Reading a minibinder interface on a head-tail adaptor protein

The binder covers a largely hydrophobic surface of a head-tail adaptor protein, made up of one helix, the loop leading into it, and neighbouring strands with a loop of their own. The binder is an 87-residue miniprotein that faces this surface with a helix and several strands.

Target sequence: MSDTAPRNPTGAPQMLADALLRSVGGTSAQLRVSATTTDGNMSELGLVANQLAEVVLSPAAMRKLRPRYQEGGASQWELLLSATSVEQQVAALELGDALALFAMTLTVMVAGQEYLIESVASNEAFGQVYLYRLLLRETGQKGV

Starting binder: HEEEEEFEIILPGGYRLEARRKDGKLRLRLSIRKDGKEKEIEFEDIKDLDEVEDVLEAFIELYRLLFGVPPSKVISEKNGKFEYRIQ

Modelled complex:
Amino acid sequence: MSDTAPRNPTGAPQMLADALLRSVGGTSAQLRVSATTTDGNMSELGLVANQLAEVVLSPAAMRKLRPRYQEGGASQWELLLSATSVEQQVAALELGDALALFAMTLTVMVAGQEYLIESVASNEAFGQVYLYRLLLRETGQKGV
Amino acid sequence: HEEEEEFEIILPGGYRLEARRKDGKLRLRLSIRKDGKEKEIEFEDIKDLDEVEDVLEAFIELYRLLFGVPPSKVISEKNGKFEYRIQ
């Protein structure tokens, strides 16, 4: 531990994912997460109903999905997220799993653009997740 | 020299994953070359080829996800080494 312990090979998929995500730019994503207001400090300033927290995930990468030609299709994007980064935030927020984190996420910000999460998928190796994939929907397309 | 190369996979875009055995231990090395710069990551203390295979599957799937196409060619040496073909 003093310097560096070699990683168990079961950590290699997570390290590969991070390396490959960084190799294509290694962007960051910010989740705007609804914190359940709870505490006995009902410091009801009257204004604060919910607190939003921002959770930064890095490395990440976006890829654009092109469905077949369809008029009604909104732009579809898939956000690829470091599982290591996601799990660190899950632990820091004392959540039960990553799905809980994503379920409390209101919007996702990537490169200045805001998105909604449509679905969550994951990739596993050795029984552990090495990548989360979020299908995103742009918010501006709907606000015409 | 003293290391014996078990396999090497080279994918378009400057990606290379290789395994070498030294003193009975397998080591994986990921090399990424972009814009004339090269970064390497090593994974040590791999006990057997089953673990290598699972790491390879993750590597190939990650590549497919990031680049939207499977690699068109994988280069490997024979005689105890993996050959991998993407279709």
């Amino acid at each position: 531990m003093s310097d560096t312990a070699p990683r168990n090979p079961t950590g290699a998929p997570q390290m590969l994912a991070d390396a490959l995500l960084r190799s294509v730019g290694g962007t960051s994503a910010q989740l705007r997460v609804s914190a359940t207001t709870t505490d006995g400090n009902m410091s009801e300033l009257g204004l604060v109903a919910n607190q939003l927290a921002e959770v930064v995930l890095s490395p990440a990468a976006m890829r654009k999905l092109r469905p077949r030609y369809q008029e009604g299709g909104a732009s579809q994007w898939e956000l690829l997220l470091s599982a290591t980064s996601v799990e660190q935030q899950v632990a820091a927020l004392e959540l039960g799993d990553a799905l809980a984190l994503f379920a409390m996420t209101l919007t996702v910000m990537v490169a200045g653009q805001e998105y909604l999460i449509e679905s969550v998928a994951s990739n596993e190796a050795f029984g552990q997740v090495y990548l989360y994939r979020l299908l995103l929907r742009e918010t501006g397309q709907k606000g015409v | 020299h003293e290391e014996e190369e078990e396999f090497e996979i080279i994918l378009p875009g400057g990606y290379r994953l290789e395994a070498r055995r030294k003193d009975g231990k397998l080591r994986l090395r990921l090399s990424i070359r972009k814009d004339g710069k090269e970064k390497e990551i090593e994974f040590e203390d791999i006990k057997d080829l089953d673990e290598v295979e699972d790491v390879l599957e993750a590597f190939i799937e990650l590549y497919r996800l990031l680049f939207g196409v499977p690699p068109s060619k994988v280069i490997s040496e024979k005689n105890g080494k993996f050959e991998y073909r993407i279709q």

Structures and binding effects alike are computed from models of the complex, not measured. Each mutant is built on the best design so far, called the reference, and compared with it. All swaps are in the binder.

1. Mutant L65Q/L66W is predicted to bind far more weakly. In the starting binder's helix, L65 lies against target R133 and hydrogen-bonds through its backbone to target R63, while L66 touches target L20 and L80. The mutant cannot be placed reliably. A polar glutamine or an oversized tryptophan may spoil this patch, and we keep both leucines.

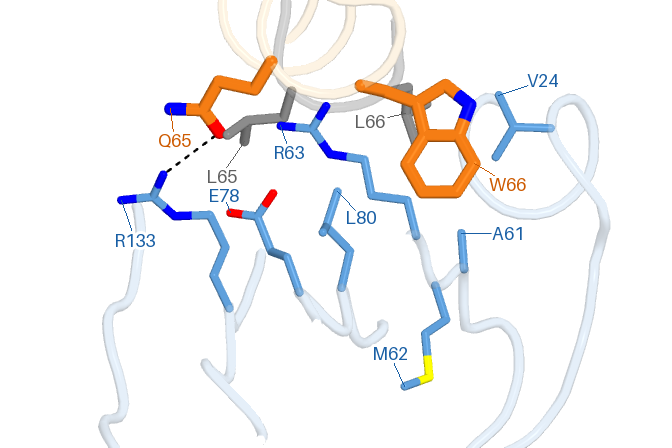
L65Q and L66W near target R63, L80 and R133, with old side chains gray, new ones orange and target residues blue. Each close-up shows one of several predicted models, with close polar atoms joined by dashes; some don't hold up in repeat predictions, and the text doesn't count them.

2. Following K34Q/E44P/A58L, the complex shows severely impaired predicted binding. Strand residue 34 nearly loses target S23, and loop residue 44 has no steady partner either way. On the helix, A58 touches only target Y130, whereas leucine also reaches P13, L16 and A125. Extra contact may mean crowding, but three swaps share the blame. The reference stands.

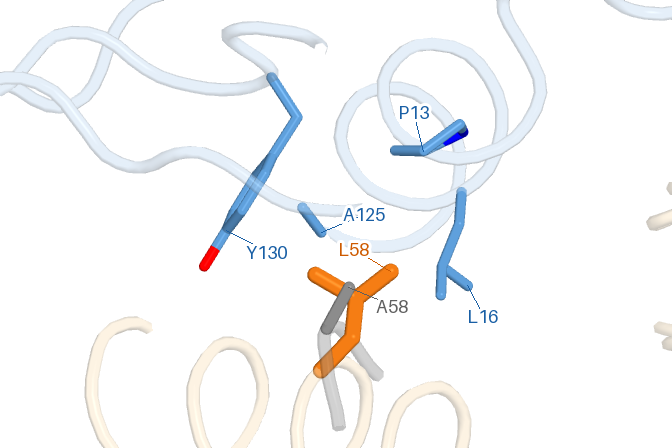
A58L with target P13, L16, A125 and Y130.

3. E51Q/D54K, applied to this binder, yields a tighter predicted binder and becomes the reference. Both helix positions still touch target F126, and 51 lets go of target P9, so the contacts do not explain the gain. Perhaps removing two acids beside an aromatic ring makes this edge less costly to shield from water.

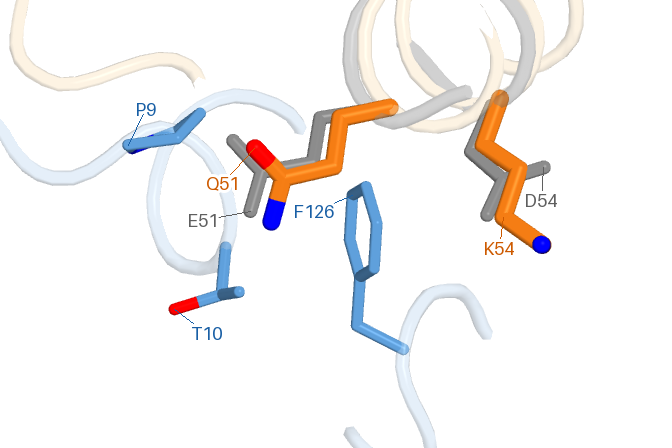
E51Q and D54K with target P9, T10 and F126.

4. Mutant V55F/L62I is predicted to lower affinity sharply. Both positions are in the helix. Residue 55 keeps target A12 and trades F126 for L16, while 62 trades target L131 for L20. Binder L30 also loses target L16 and L20, and binder I46 loses target P9. The new shapes seem to unsettle their neighbours in this design, and neither is kept.

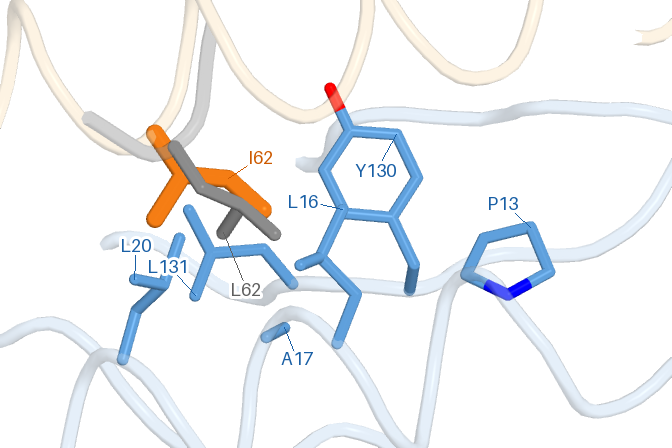
L62I with target L16, A17, L20, Y130 and L131.

5. Following V55F/Y63W, modelled binding is greatly impaired. V55 sits against target A12 and F126, whereas binder Y63 only grazes target L20. No trustworthy arrangement emerges for the mutant. Two enlarged side chains on one helix may be more than this design can accommodate, so the reference is unchanged.

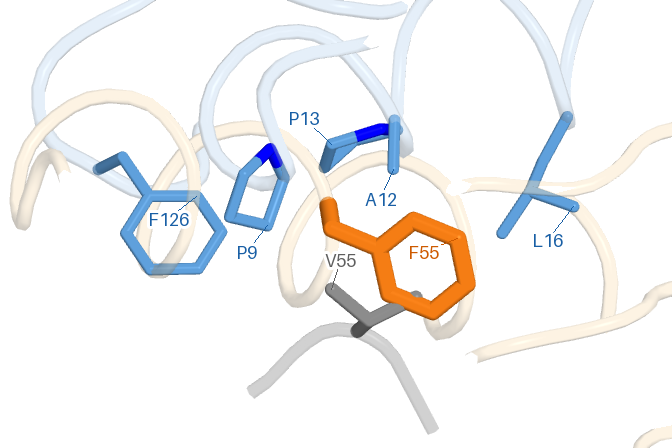
V55F laid onto the earlier design's pose, with target A12, P13, L16 and F126.

6. I41Y/E44P yields a binder expected to hold more tightly, our new reference. On its strand, I41 only brushes the target, but tyrosine settles against target A19. In the loop, 44 exchanges a backbone hydrogen bond to target R7 for nonpolar contact with M15. Binder V55, F59 and L62 gain target P13, L16 and L20 respectively, although I46 and A58 each lose a contact. Fuller coverage of the target helix plausibly helps, but the credit belongs to the pair.

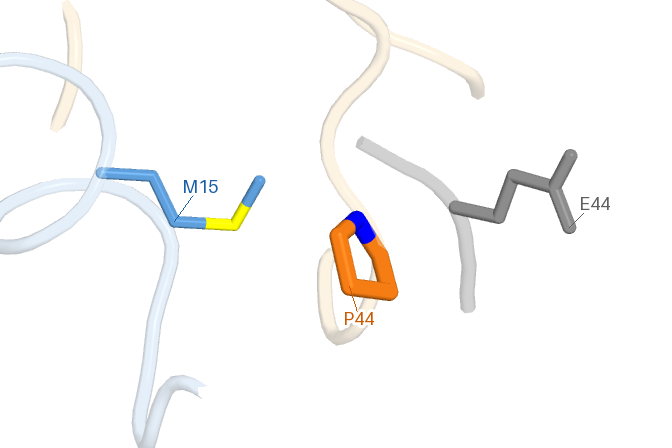
E44P beside target M15, with the old binder laid onto the new pose.

7. Mutant Y41F/F59L is predicted to preserve affinity. F41 still meets target A19, and L59 in the helix still meets target L16 and L20, though binder V55 loses target A12 and P13. Apparently neither the hydroxyl at 41 nor the ring at 59 is essential. A tie leaves the reference in place.

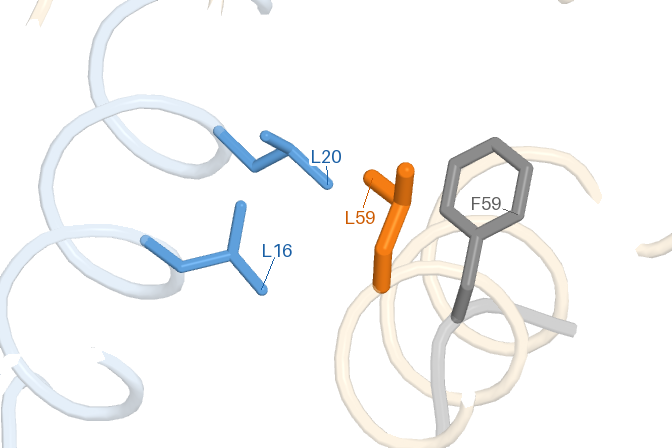
F59L with target L16 and L20.

8. Following V55W/F59K, predicted binding falls steeply. V55 had touched target A12, P13 and F126, and F59 had covered target L16 and L20. The mutant has no dependable docking position. Lysine would bring a charge against two leucines, and tryptophan may be too large; either could be responsible. Both are dropped.

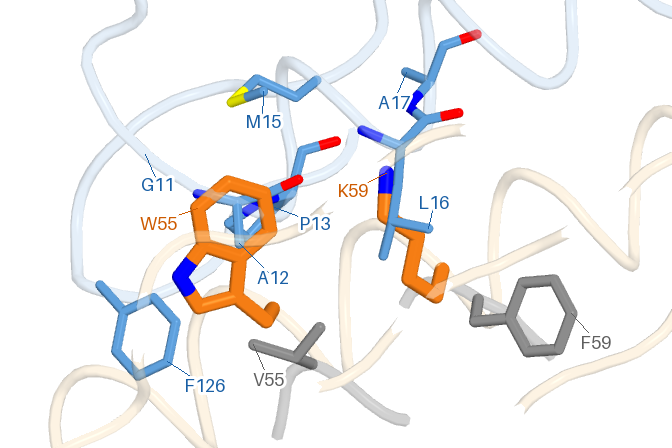
V55W and F59K laid onto the earlier design's pose, with target A12, P13, L16 and F126.

9. Y15W/E42T/F43Y yields a far looser binder in the model and is discarded. Binder Y15, on a strand, touches target L20 and hydrogen-bonds to S23. E42 only skims target M15, while F43 rests on target A12, M15 and L16. The mutant's placement is too uncertain to read contacts from. Tryptophan removes the hydroxyl at 15 and tyrosine adds one at a nonpolar site, both plausible costs.

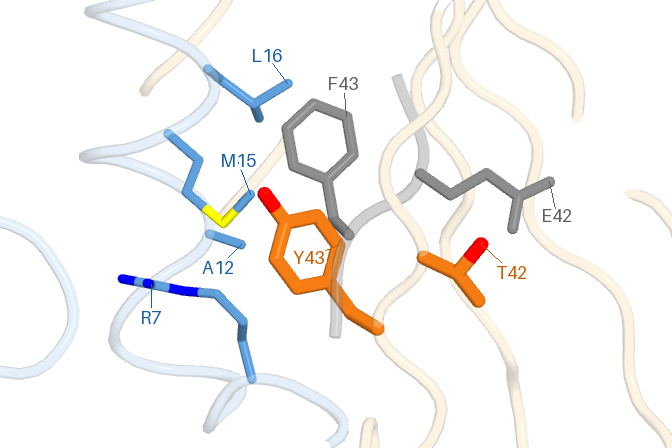
E42T and F43Y with target R7, A12, M15 and L16.

10. Mutant Q51F/A58K is predicted to be strongly affinity-lowering. Residue 51 adds target A12 to F126, residue 58 adds target A125 to Y130, and binder E61 gains a hydrogen bond to target Y130. These gains do not explain the loss, though a long, charged side chain may fit poorly where alanine sat. We keep the reference.

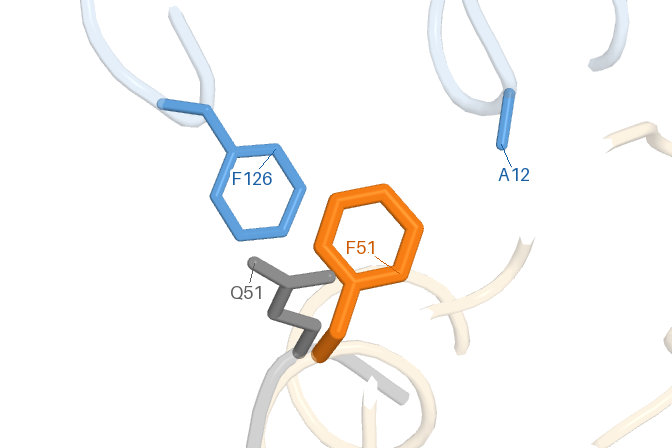
Q51F with target A12 and F126.

11. Following F43L/K54V, modelled binding is essentially unchanged, so the reference stays. Leucine retains target A12, M15 and L16, and valine touches target A125 as well as F126. This suggests that 43 can do without a ring if it stays hydrophobic, and that 54 need not be positive.

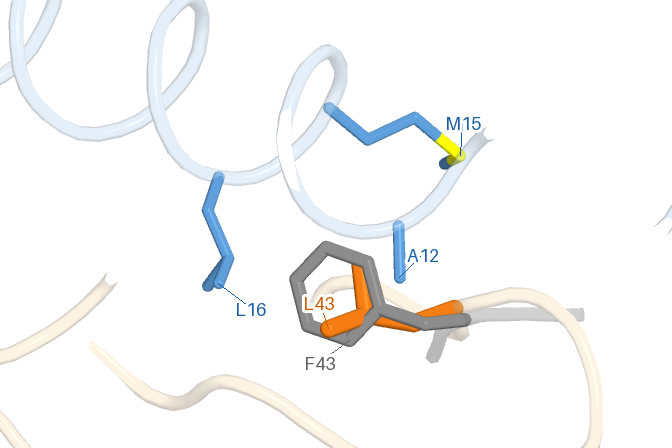
F43L with target A12, M15 and L16.

12. F43N/D45Q yields a looser predicted binder and is set aside. Asparagine keeps target A12 and hydrogen-bonds to the backbone of target T10, but gives up M15 and L16. Loop residue 45 makes only glancing contact before and after. Since leucine was tolerated at 43, the likely lesson is that one hydrogen bond does not repay the lost hydrophobic cover.

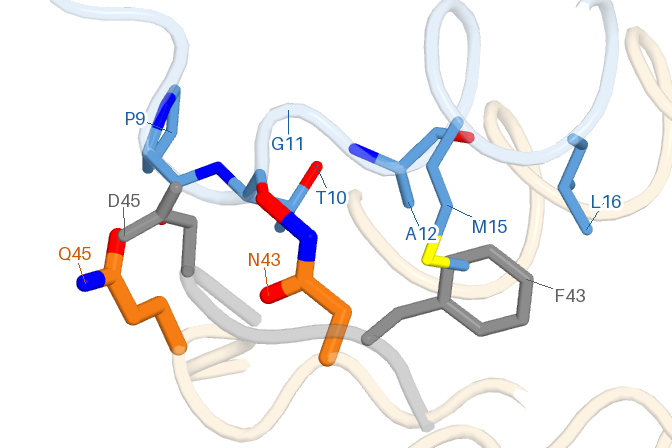
F43N and D45Q with target T10, A12, M15 and L16.

13. Mutant D48T/V55F/L62I is predicted to enhance affinity and becomes the reference. Loop residue 48 makes no steady target contact in either form. Residue 55 exchanges target P13 and F126 for L16 while keeping A12, and 62 releases only target L131. Binder I46 now reaches target A12 and F126, and binder L66 gains target V24. The same two helix swaps fared very badly in mutant 4, which lacked Y41, P44 and T48. Their effect appears to depend on context, and we cannot say which difference matters.

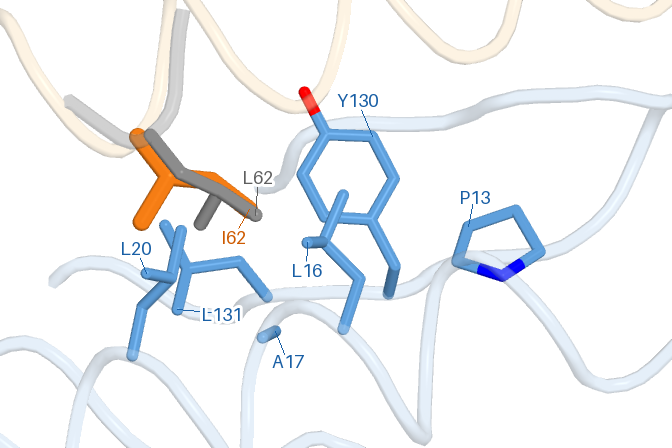
L62I with target L16, A17, L20, Y130 and L131.

14. Following A58L/Q87N, the complex shows impaired predicted binding, and the reference holds. Leucine again adds target P13, L16 and A125 to alanine's contact with Y130. Residue 87, the binder's last, has no steady target partner, so suspicion falls on the larger side chain at 58.

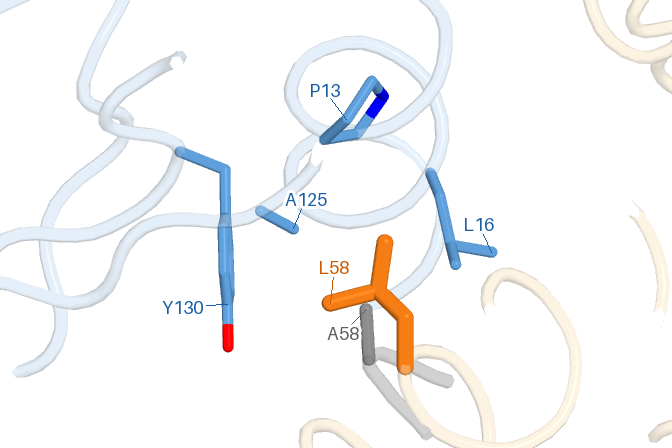
A58L with target P13, L16, A125 and Y130.

15. A58L/E77Y likewise yields a looser binder in the model and is not kept. Strand residue 77 forms no lasting target contact as either amino acid. L58 makes the same contacts as before, and binder L66 loses target V24, as though the leucine were wedging the binder helix away.

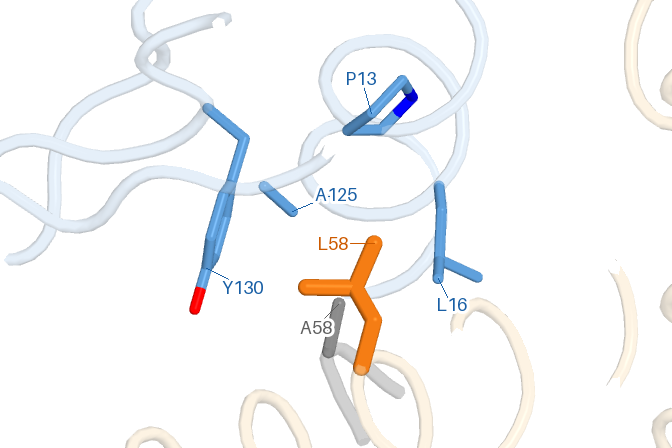
A58L among target P13, L16, A125 and Y130.

16. Mutant A58L/Y63W is predicted to lower affinity, leaving the reference as it is. Binder residue 63 has no steady target contact before or after. L58 takes up its usual partners, while binder Q51 loses target F126 and binder L66 loses target V24. A58L is never tested alone, but its losses with different companions suggest that this site has little spare room.

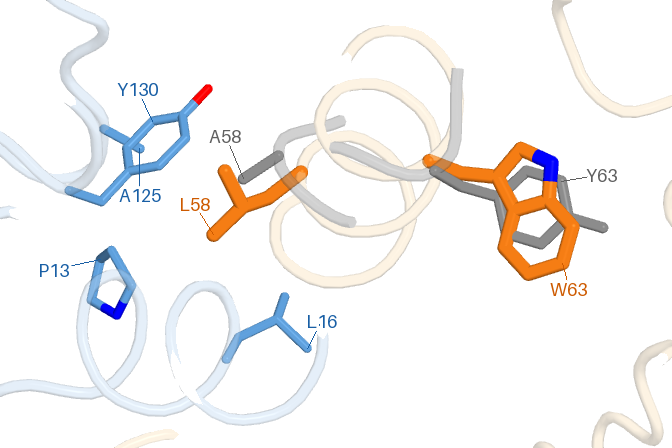
A58L and Y63W with target P13, L16, A125 and Y130.

17. Following Y15R/Q51V/I62L, computed binding is much weaker, and the swaps are rejected. Arginine hydrogen-bonds to target S23 but loses tyrosine's snug fit against L20 and S23. V51 still touches target F126, L62 regains target L131, and binder L66 loses target V24. Losing the ring at 15 is a plausible cause, although the other swaps may contribute.

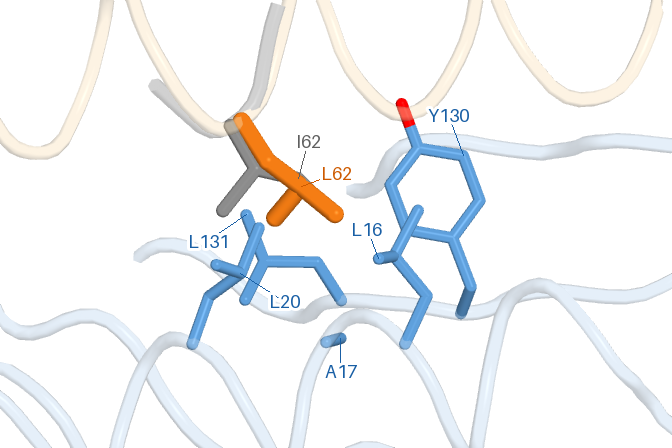
I62L with target L16, A17, L20, Y130 and L131.

The best design overall is mutant 13, carrying I41Y, E44P, D48T, E51Q, D54K, V55F and L62I. It is predicted to bind far better than the starting binder, with a confidently modelled interface.

Final binder: HEEEEEFEIILPGGYRLEARRKDGKLRLRLSIRKDGKEKEYEFPDIKTLDQVEKFLEAFIEIYRLLFGVPPSKVISEKNGKFEYRIQ

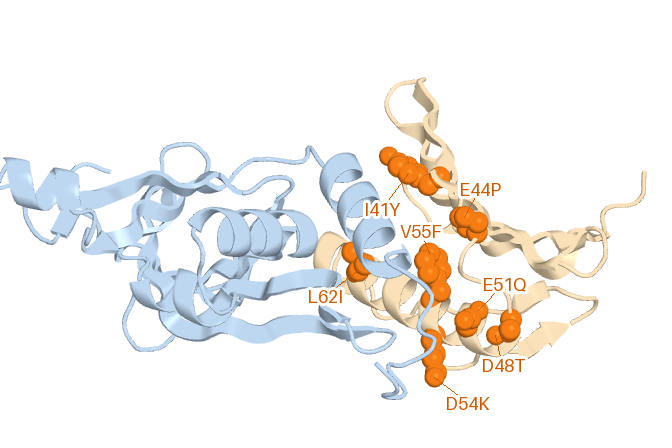
The whole final complex, with the target pale blue, the binder pale orange and side chains that differ from the start as orange spheres.

For this target, the predictions favor close-fitting hydrophobic cover of its helix, especially A12, M15, L16, A19 and L20. On the binder, that means phenylalanine or leucine at 43 and 59, and an aromatic ring at 41, which came in with proline at 44. F55 and I62 suit the site only in the company of the final design's other swaps. Binder Y15 supplies both a ring and a hydrogen bond near target L20 and S23, while L65 and L66 cover target R133, V24 and L80. Beside target F126, the predictions favor non-acidic residues at 51 and 54, and against target Y130, a small alanine at 58.

The changes to avoid, all inferred from combined swaps, are polar or charged side chains at 43 and 59, longer ones at 58, tryptophan at 55 or 66, and replacing Y15. Extra contacts alone are a poor guide, since several mutants gain them and still lose predicted affinity.